# Side-chain changes at a nanobody interface with a cysteine desulfurase

A phenylalanine on a surface helix lies at the centre of this site on a cysteine desulfurase from Schleiferilactobacillus, with acidic and amide side chains on either side. All structures and binding changes described here are computational predictions rather than experimental observations.

Target sequence: MAIKPVAKVTGDSVSYKLSAGIKRYALMDVGFQETRAGNFQYDRSLSTEGPYSPSFRLKITIAKDFSGLQMTTTDVSGLRAVNIFQKKETQGAVEQYHFLIDNLIERDILEPVK

Starting nanobody: QLQLVESGGGLVQPGGSLRLSCEASGFTLSSYLNYWYRQAPGKQRELVAFILRSGKTGYADSVKGRFTISRDNAKNTVYLQMNSLRPEDTAIYYCVTPDVTRSSLYAYWGKGTPVTVSS

Structure prediction before any mutation:
Amino acid sequence: MAIKPVAKVTGDSVSYKLSAGIKRYALMDVGFQETRAGNFQYDRSLSTEGPYSPSFRLKITIAKDFSGLQMTTTDVSGLRAVNIFQKKETQGAVEQYHFLIDNLIERDILEPVK
Amino acid sequence: QLQLVESGGGLVQPGGSLRLSCEASGFTLSSYLNYWYRQAPGKQRELVAFILRSGKTGYADSVKGRFTISRDNAKNTVYLQMNSLRPEDTAIYYCVTPDVTRSSLYAYWGKGTPVTVSS
């Protein structure tokens, strides 16, 4: 997955870009971790039943210079991209996805692109 | 002993109004994102409205202009004012407060309050 100025997970109707107000401390506060290369990685469970249930994952990488991002939703392994919007049984994962995205928007990390 | 308790649902005629309440105990609502979701029989749950920690609000297109979300921090309560109700608004309405600050997402869901709009 390439880092781009605008990113969208498979099946979502909304794309996202980095907020103009993005700050490193906000990334750390919401749970991004810095890689050896200096990029920022976010990897969160989309569990609807608590922290111990296997679930899909939301993964976001932000370039160290804030030039762009990549986003994916994956299976429980974190390695295989999946479309969480296709099936009724993944509705809970879609809800958790939106909760996480809304928090990132409120923290001035992401902005929706129409 | 964290709880969300919805109230204010009931039977109402089309064009009528209801005000739903969601009172939190064991935590401070204004420290979290607050949502109203609804689920009609045989359908998936859908977002109705949200209010952010900042107080910024948003609505599903199907309810814009008719529903208003608000929060009273002194009462630790979120409200959903529903005006110009339609039969398609019939659903169980849920108050939801995700805890997005933890490494694994966890959300508190109320039991729901039923709303029936009958012609």
């Amino acid at each position: 997955m390439a880092i781009k100025p605008v990113a969208k997970v498979t099946g979502d109707s909304v794309s996202y870009k980095l907020s103009a107000g993005i700050k490193r401390y906000a990334l750390m506060d919401v749970g991004f971790q810095e890689t050896r290369a200096g990029n920022f990685q976010y990897d969160r469970s989309l569990s609807t039943e608590g922290p111990y249930s296997p679930s899909f994952r939301l993964k976001i990488t932000i370039a160290k210079d804030f030039s762009g991002l990549q986003m994916t939703t994956t299976d429980v392994s974190g390695l295989r991209a999946v479309n969480i919007f296709q099936k009724k049984e993944t509705q809970g994962a879609v809800e958790q996805y939106h909760f996480l995205i809304d928090n990132l928007i409120e923290r001035d990390i992401l902005e929706p692109v129409k | 002993q964290l709880q969300l308790v919805e109230s204010g649902g009931g039977l109402v005629q089309p064009g009528g109004s209801l005000r739903l309440s969601c009172e939190a105990s064991g935590f401070t609502l204004s420290s979290y994102l607050n949502y109203w979701y609804r689920q009609a029989p045989g359908k998936q749950r859908e977002l109705v409205a949200f209010i952010l920690r900042s107080g910024k609000t948003g609505y599903a297109d199907s309810v814009k202009g008719r529903f208003t979300i608000s929060r009273d921090n002194a009462k630790n309560t979120v409200y959903l004012q529903m005006n110009s109700l339609r039969p398609e608004d019939t659903a169980i309405y849920y108050c939801v407060t995700p805890d997005v600050t933890r490494s694994s997402l966890y959300a508190y869901w109320g039991k729901g309050t039923p709303v029936t709009v009958s012609s």

Residues are numbered sequentially along each chain, not by an antibody scheme. In the starting complex, the binder's CDR1, CDR3 and framework surround target Phe99, while CDR2 meets target Glu106 farther along the helix. Each round changes the running best, initially the starting nanobody, and is compared with it. Only improvements are carried forward.

## The CDR3 and CDR2 margins

In round 1, Ser103→Thr in CDR3 is predicted to leave binding about the same. The serine only grazes target Arg44, and the threonine has no steady partner, so the added methyl group appears to find nothing to rest against.

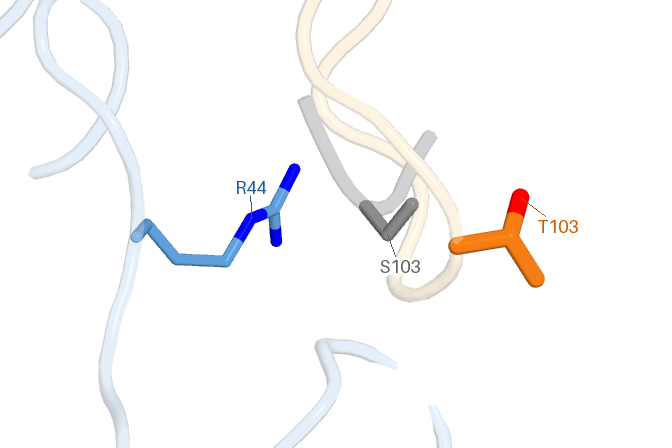
Binder Ser103→Thr near target Arg44, with the old side chain in gray, the new one in orange and the target in blue. Dashes in these pictures mark polar contacts in a single prediction; some don't hold up in repeat predictions, and the text doesn't count them.

Round 2 makes Ser54→Asp in CDR2, with essentially no change in predicted binding. The serine's backbone hydrogen bond to target Glu106 gives way to a close approach of like charges, and binder Tyr37 loses its packing on target Glu95. These unfavorable-looking contacts do not explain the neutral result.

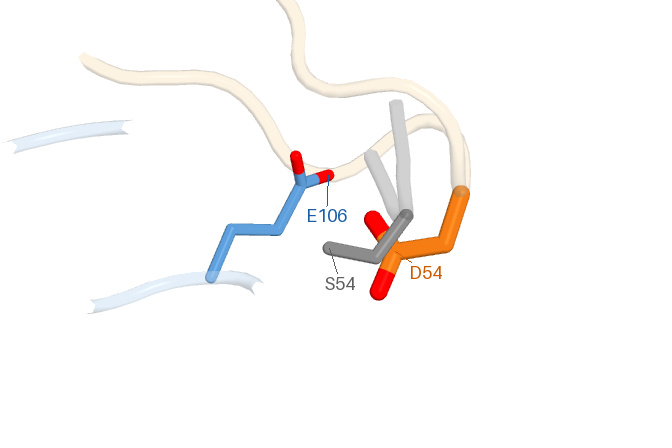
Binder Ser54→Asp beside target Glu106.

## CDR1 and CDR2 against the helix

Leu33→Glu in CDR1, the change in round 3, is predicted to weaken binding greatly. The leucine rests against target Asp102 and Asn103, whereas the variant cannot be placed reliably. A likely cause is the cost of partly burying a carboxylate beside an acidic residue.

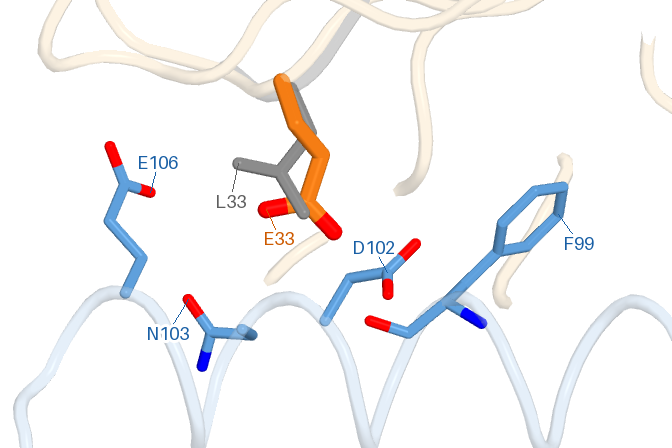
Binder Leu33→Glu, overlaid on the earlier pose, with target Phe99, Asp102, Asn103 and Glu106.

In round 4, Leu52→Ala in CDR2 is predicted to diminish binding sharply. The leucine lies against target Glu106, and the alanine variant has no dependable binding geometry. Glutamate offers a nonpolar stem as well as a charged tip, and alanine is probably too short to cover it.

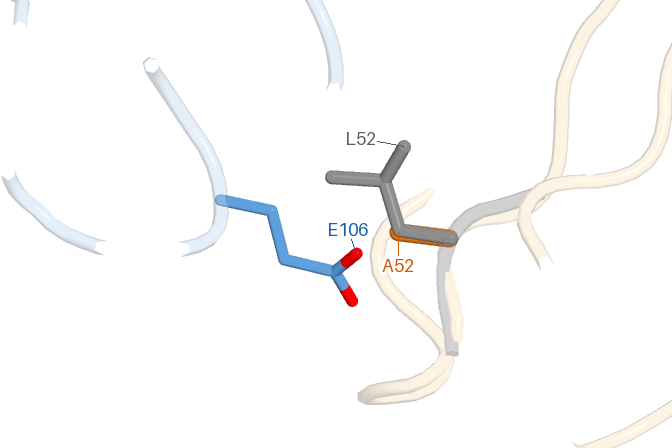
Binder Leu52→Ala, overlaid on the earlier pose, with target Glu106.

Round 5 introduces Tyr35→Asp in CDR1, which is predicted to weaken binding severely. The tyrosine touches target Phe99 and Asp102 and hydrogen-bonds to the latter. The variant's placement is uncertain, but replacing an aromatic hydrogen-bond donor with a short acid plausibly removes both interactions and adds repulsion.

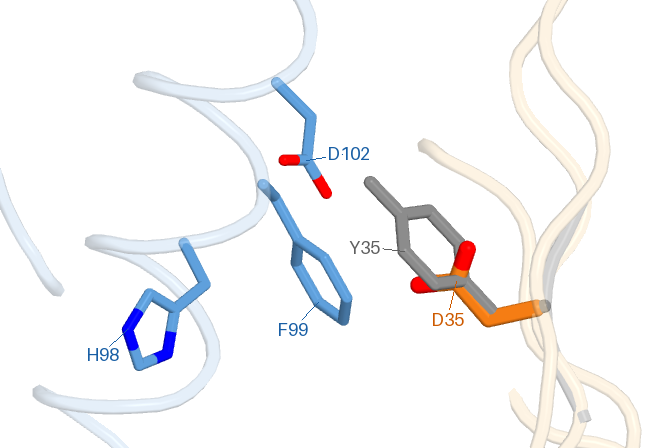
Binder Tyr35→Asp, overlaid on the earlier pose, with target His98, Phe99 and Asp102.

## CDR3 and the tip of CDR2

In round 6, Arg102→Lys in CDR3 leaves predicted binding much as it was. The arginine brushes target Arg44, and the lysine hydrogen-bonds to it through the backbone. The positive charge is conserved, and the new bond brings no evident benefit.

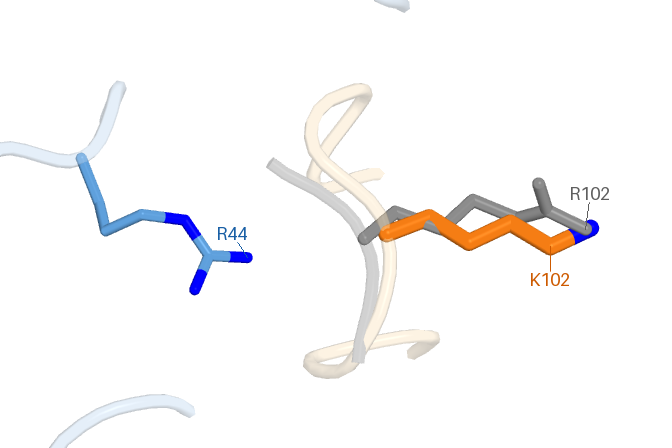
Binder Arg102→Lys near target Arg44.

Pro98→Tyr in CDR3, tested in round 7, is predicted to have little effect on binding. Both residues sit against target Phe99. With tyrosine, binder Val100 loses contact with that ring and binder Leu105 with target Leu100, which may offset any benefit of the larger side chain.

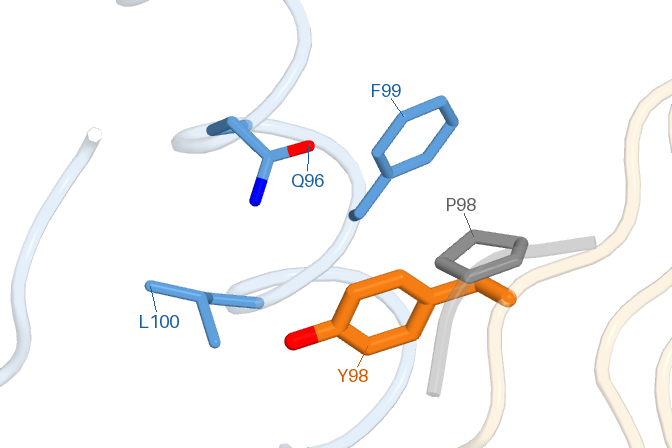
Binder Pro98→Tyr with target Gln96, Phe99 and Leu100.

Round 8 makes Ser54→Arg in CDR2, which is predicted to strengthen binding. Arginine keeps the backbone hydrogen bond to target Glu106, and also lies against that residue, hydrogen-bonds to its backbone and forms a salt bridge with target Asp108. Its length and positive charge appear to suit this acidic patch better than serine or aspartate. Arg54 joins the running best.

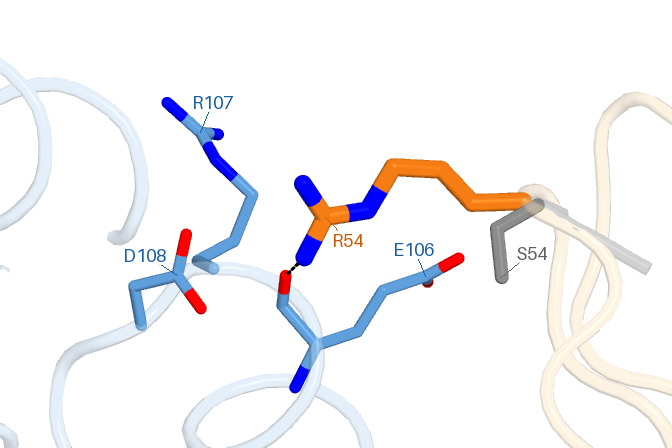
Binder Ser54→Arg with target Glu106, Arg107 and Asp108.

In round 9, Tyr106→Asn in CDR3 is predicted to leave binding roughly unchanged. The tyrosine leans on target Glu49 and Gly50, while the asparagine only skims target Ser47 and Gln96. The ring's peripheral contacts therefore seem dispensable.

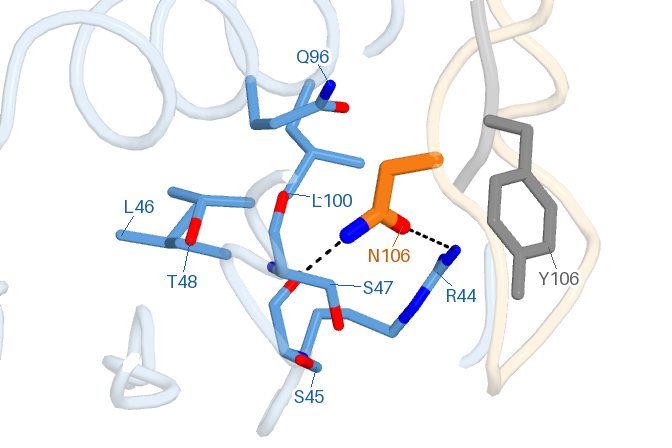
Binder Tyr106→Asn with target Arg44 through Thr48, Gln96 and Leu100.

## The helix from Asp102 to Glu106

Leu52→Pro in CDR2, the change in round 10, is predicted to diminish binding greatly. Where leucine covers target Glu106, the proline variant yields no trustworthy arrangement. Proline lacks leucine's reach, and its constrained backbone may also distort the loop.

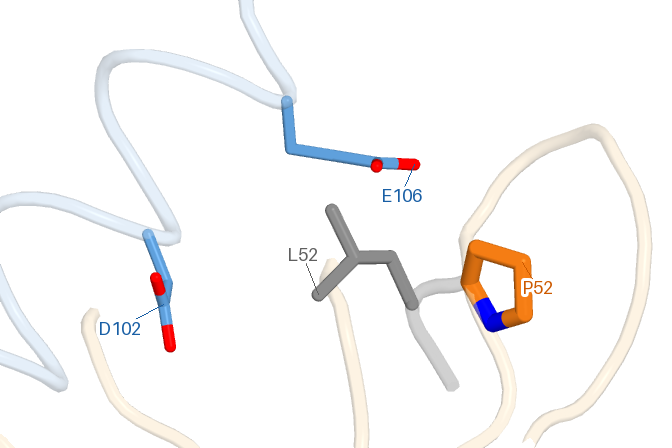
Binder Leu52→Pro with target Asp102 and Glu106.

Round 11 introduces Leu33→Tyr in CDR1, which is predicted to weaken binding sharply. In the running best, leucine touches target Asn103; the variant's contacts cannot be assigned with confidence. A broad, rigid ring may fit poorly in the space against the helix.

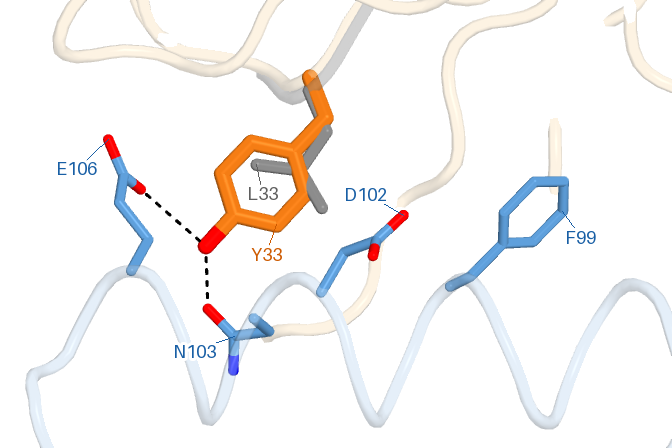
Binder Leu33→Tyr with target Phe99, Asp102, Asn103 and Glu106.

In round 12, Leu52→Asp is predicted to diminish binding severely. An acid replaces the leucine resting on target Glu106, and no reliable complex emerges. Repulsion may contribute, but the alanine and proline results suggest that losing leucine's nonpolar bulk and shape is the shared problem.

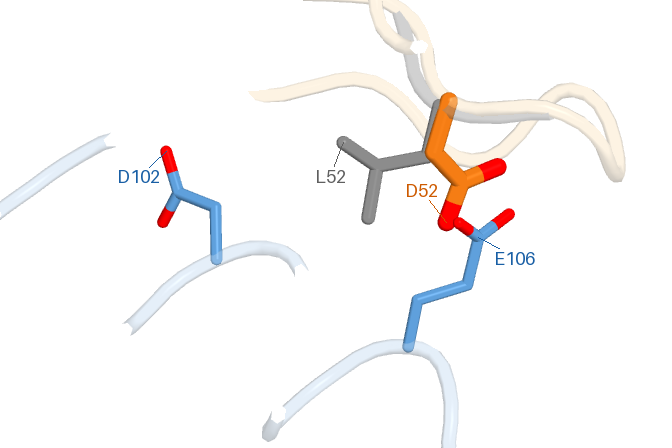
Binder Leu52→Asp, overlaid on the earlier pose, with target Asp102 and Glu106.

Leu33→Met, tested in round 13, is predicted to boost binding. In this background leucine meets only target Asn103, whereas methionine reaches target Asp102 as well. Its flexible, unbranched chain probably follows the helix surface without glutamate's charge or tyrosine's width. Met33 is carried forward alongside Arg54.

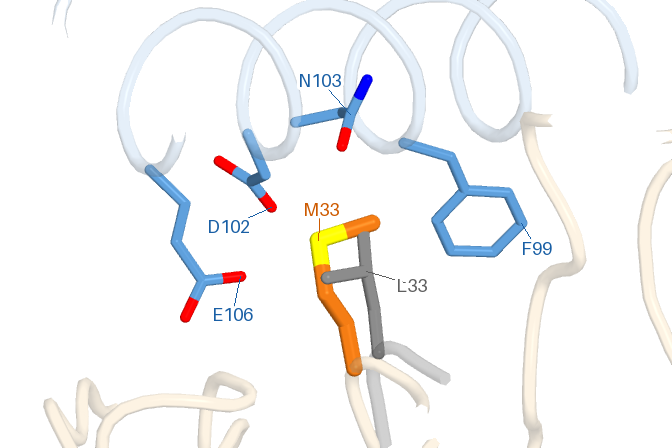
Binder Leu33→Met with target Phe99, Asp102, Asn103 and Glu106.

Round 14 makes Met33→Ser, which is predicted to weaken binding. Methionine's packing against target Asp102 and Asn103 disappears, and serine makes no lasting contact, presumably because it is too short. Binder Arg53 also comes close to the like-charged target Arg107, which may add to the cost.

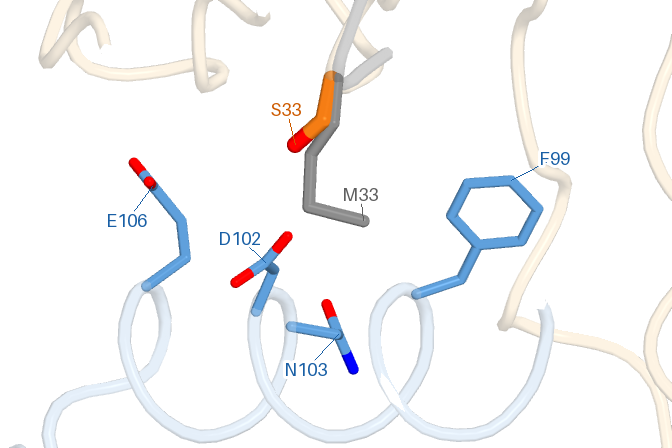
Binder Met33→Ser with target Phe99, Asp102, Asn103 and Glu106.

In round 15, Arg53→His in CDR2 is predicted to diminish binding greatly. Arginine hydrogen-bonds to target Asn103 and holds target Glu106 through packing, a backbone hydrogen bond and a salt bridge. Histidine still touches and hydrogen-bonds to Glu106, but loses the salt bridge and the Asn103 bond, consistent with a shorter, mostly neutral side chain.

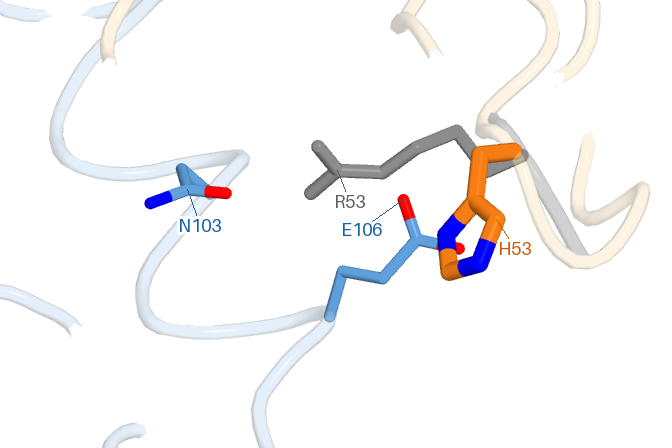
Binder Arg53→His with target Asn103 and Glu106.

Arg53→Tyr, the change in round 16, is predicted to weaken binding. Of arginine's interactions, only the packing against target Glu106 survives, while binder Ser104 gains contact with target Pro51. Both replacements point to the value of arginine's charge and reach, although the contacts do not clearly explain why tyrosine costs less than histidine.

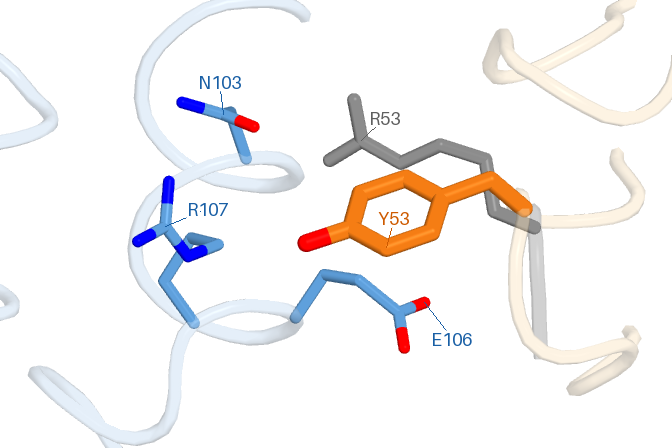
Binder Arg53→Tyr with target Asn103, Glu106 and Arg107.

## CDR3 between target Phe99 and Arg44

Round 17 introduces Pro98→Val, which is predicted to boost binding. Like proline, valine sits against target Phe99. Binder Tyr35 gains packing on target Asp102 and binder Leu105 on target Leu100, while binder Val100 loses touch with target Phe99 and Leu100. A compact residue free of proline's constraint may let its neighbours settle better than tyrosine does, though this mixed exchange leaves the cause uncertain. Val98 enters the running best.

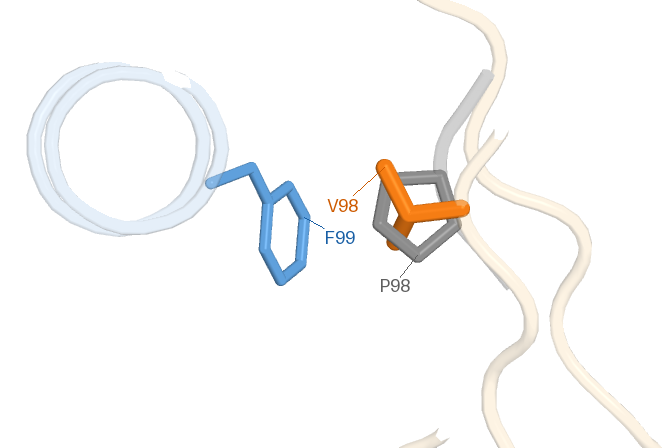
Binder Pro98→Val beside target Phe99.

In round 18, Ser103→Thr is predicted to make no appreciable difference to binding. Either side chain only grazes target Arg44, and binder Arg102 loses its contact with target Val30. As in round 1, the extra methyl group seems to offer nothing, and serine stays.

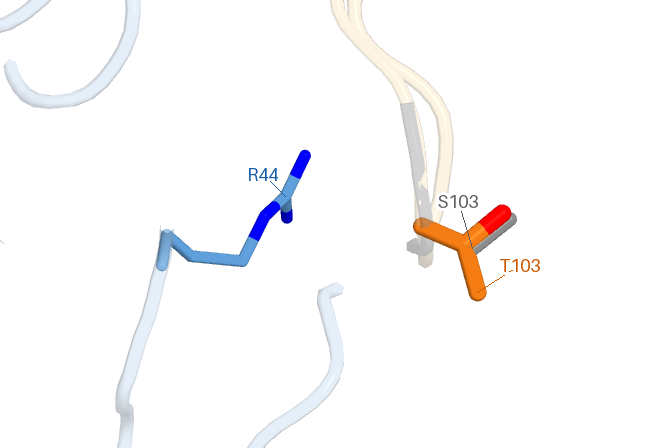
Binder Ser103→Thr near target Arg44.

## The whole interface

The best design overall combines Leu33→Met, Ser54→Arg and Pro98→Val, and is predicted to bind far more strongly than the starting nanobody.

Final nanobody: QLQLVESGGGLVQPGGSLRLSCEASGFTLSSYMNYWYRQAPGKQRELVAFILRRGKTGYADSVKGRFTISRDNAKNTVYLQMNSLRPEDTAIYYCVTVDVTRSSLYAYWGKGTPVTVSS

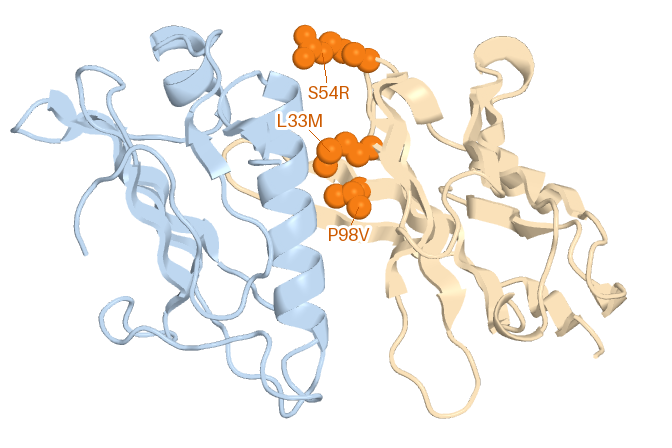
The final complex, with the target in pale blue, the binder in pale orange and the changed side chains Met33, Arg54 and Val98 as orange spheres.

The predictions favor a binder that covers the target helix with nonpolar surface and meets its acidic end with long, positive side chains. Binder position 33 does best with flexible methionine against target Asp102 and Asn103, and position 98 with compact valine against target Phe99. Binder Tyr35 supplies both a ring for Phe99 and a hydrogen bond for Asp102. In CDR2, the favored arrangement has Leu52 resting on target Glu106, Arg53 pairing with that glutamate and Arg54 reaching target Asp108.

Framework residues Tyr37, Gln44, Arg45 and Trp109 extend the modelled interface toward target Lys88, Gln91 and Glu95, although no round tests them. Binder positions 102, 103 and 106 tolerate the changes tried without predicted gain. The predictions argue against acids at binder positions 33, 35 and 52, a very small or aromatic side chain at 33, alanine or proline at 52, and giving up the long, charged side chain at 53.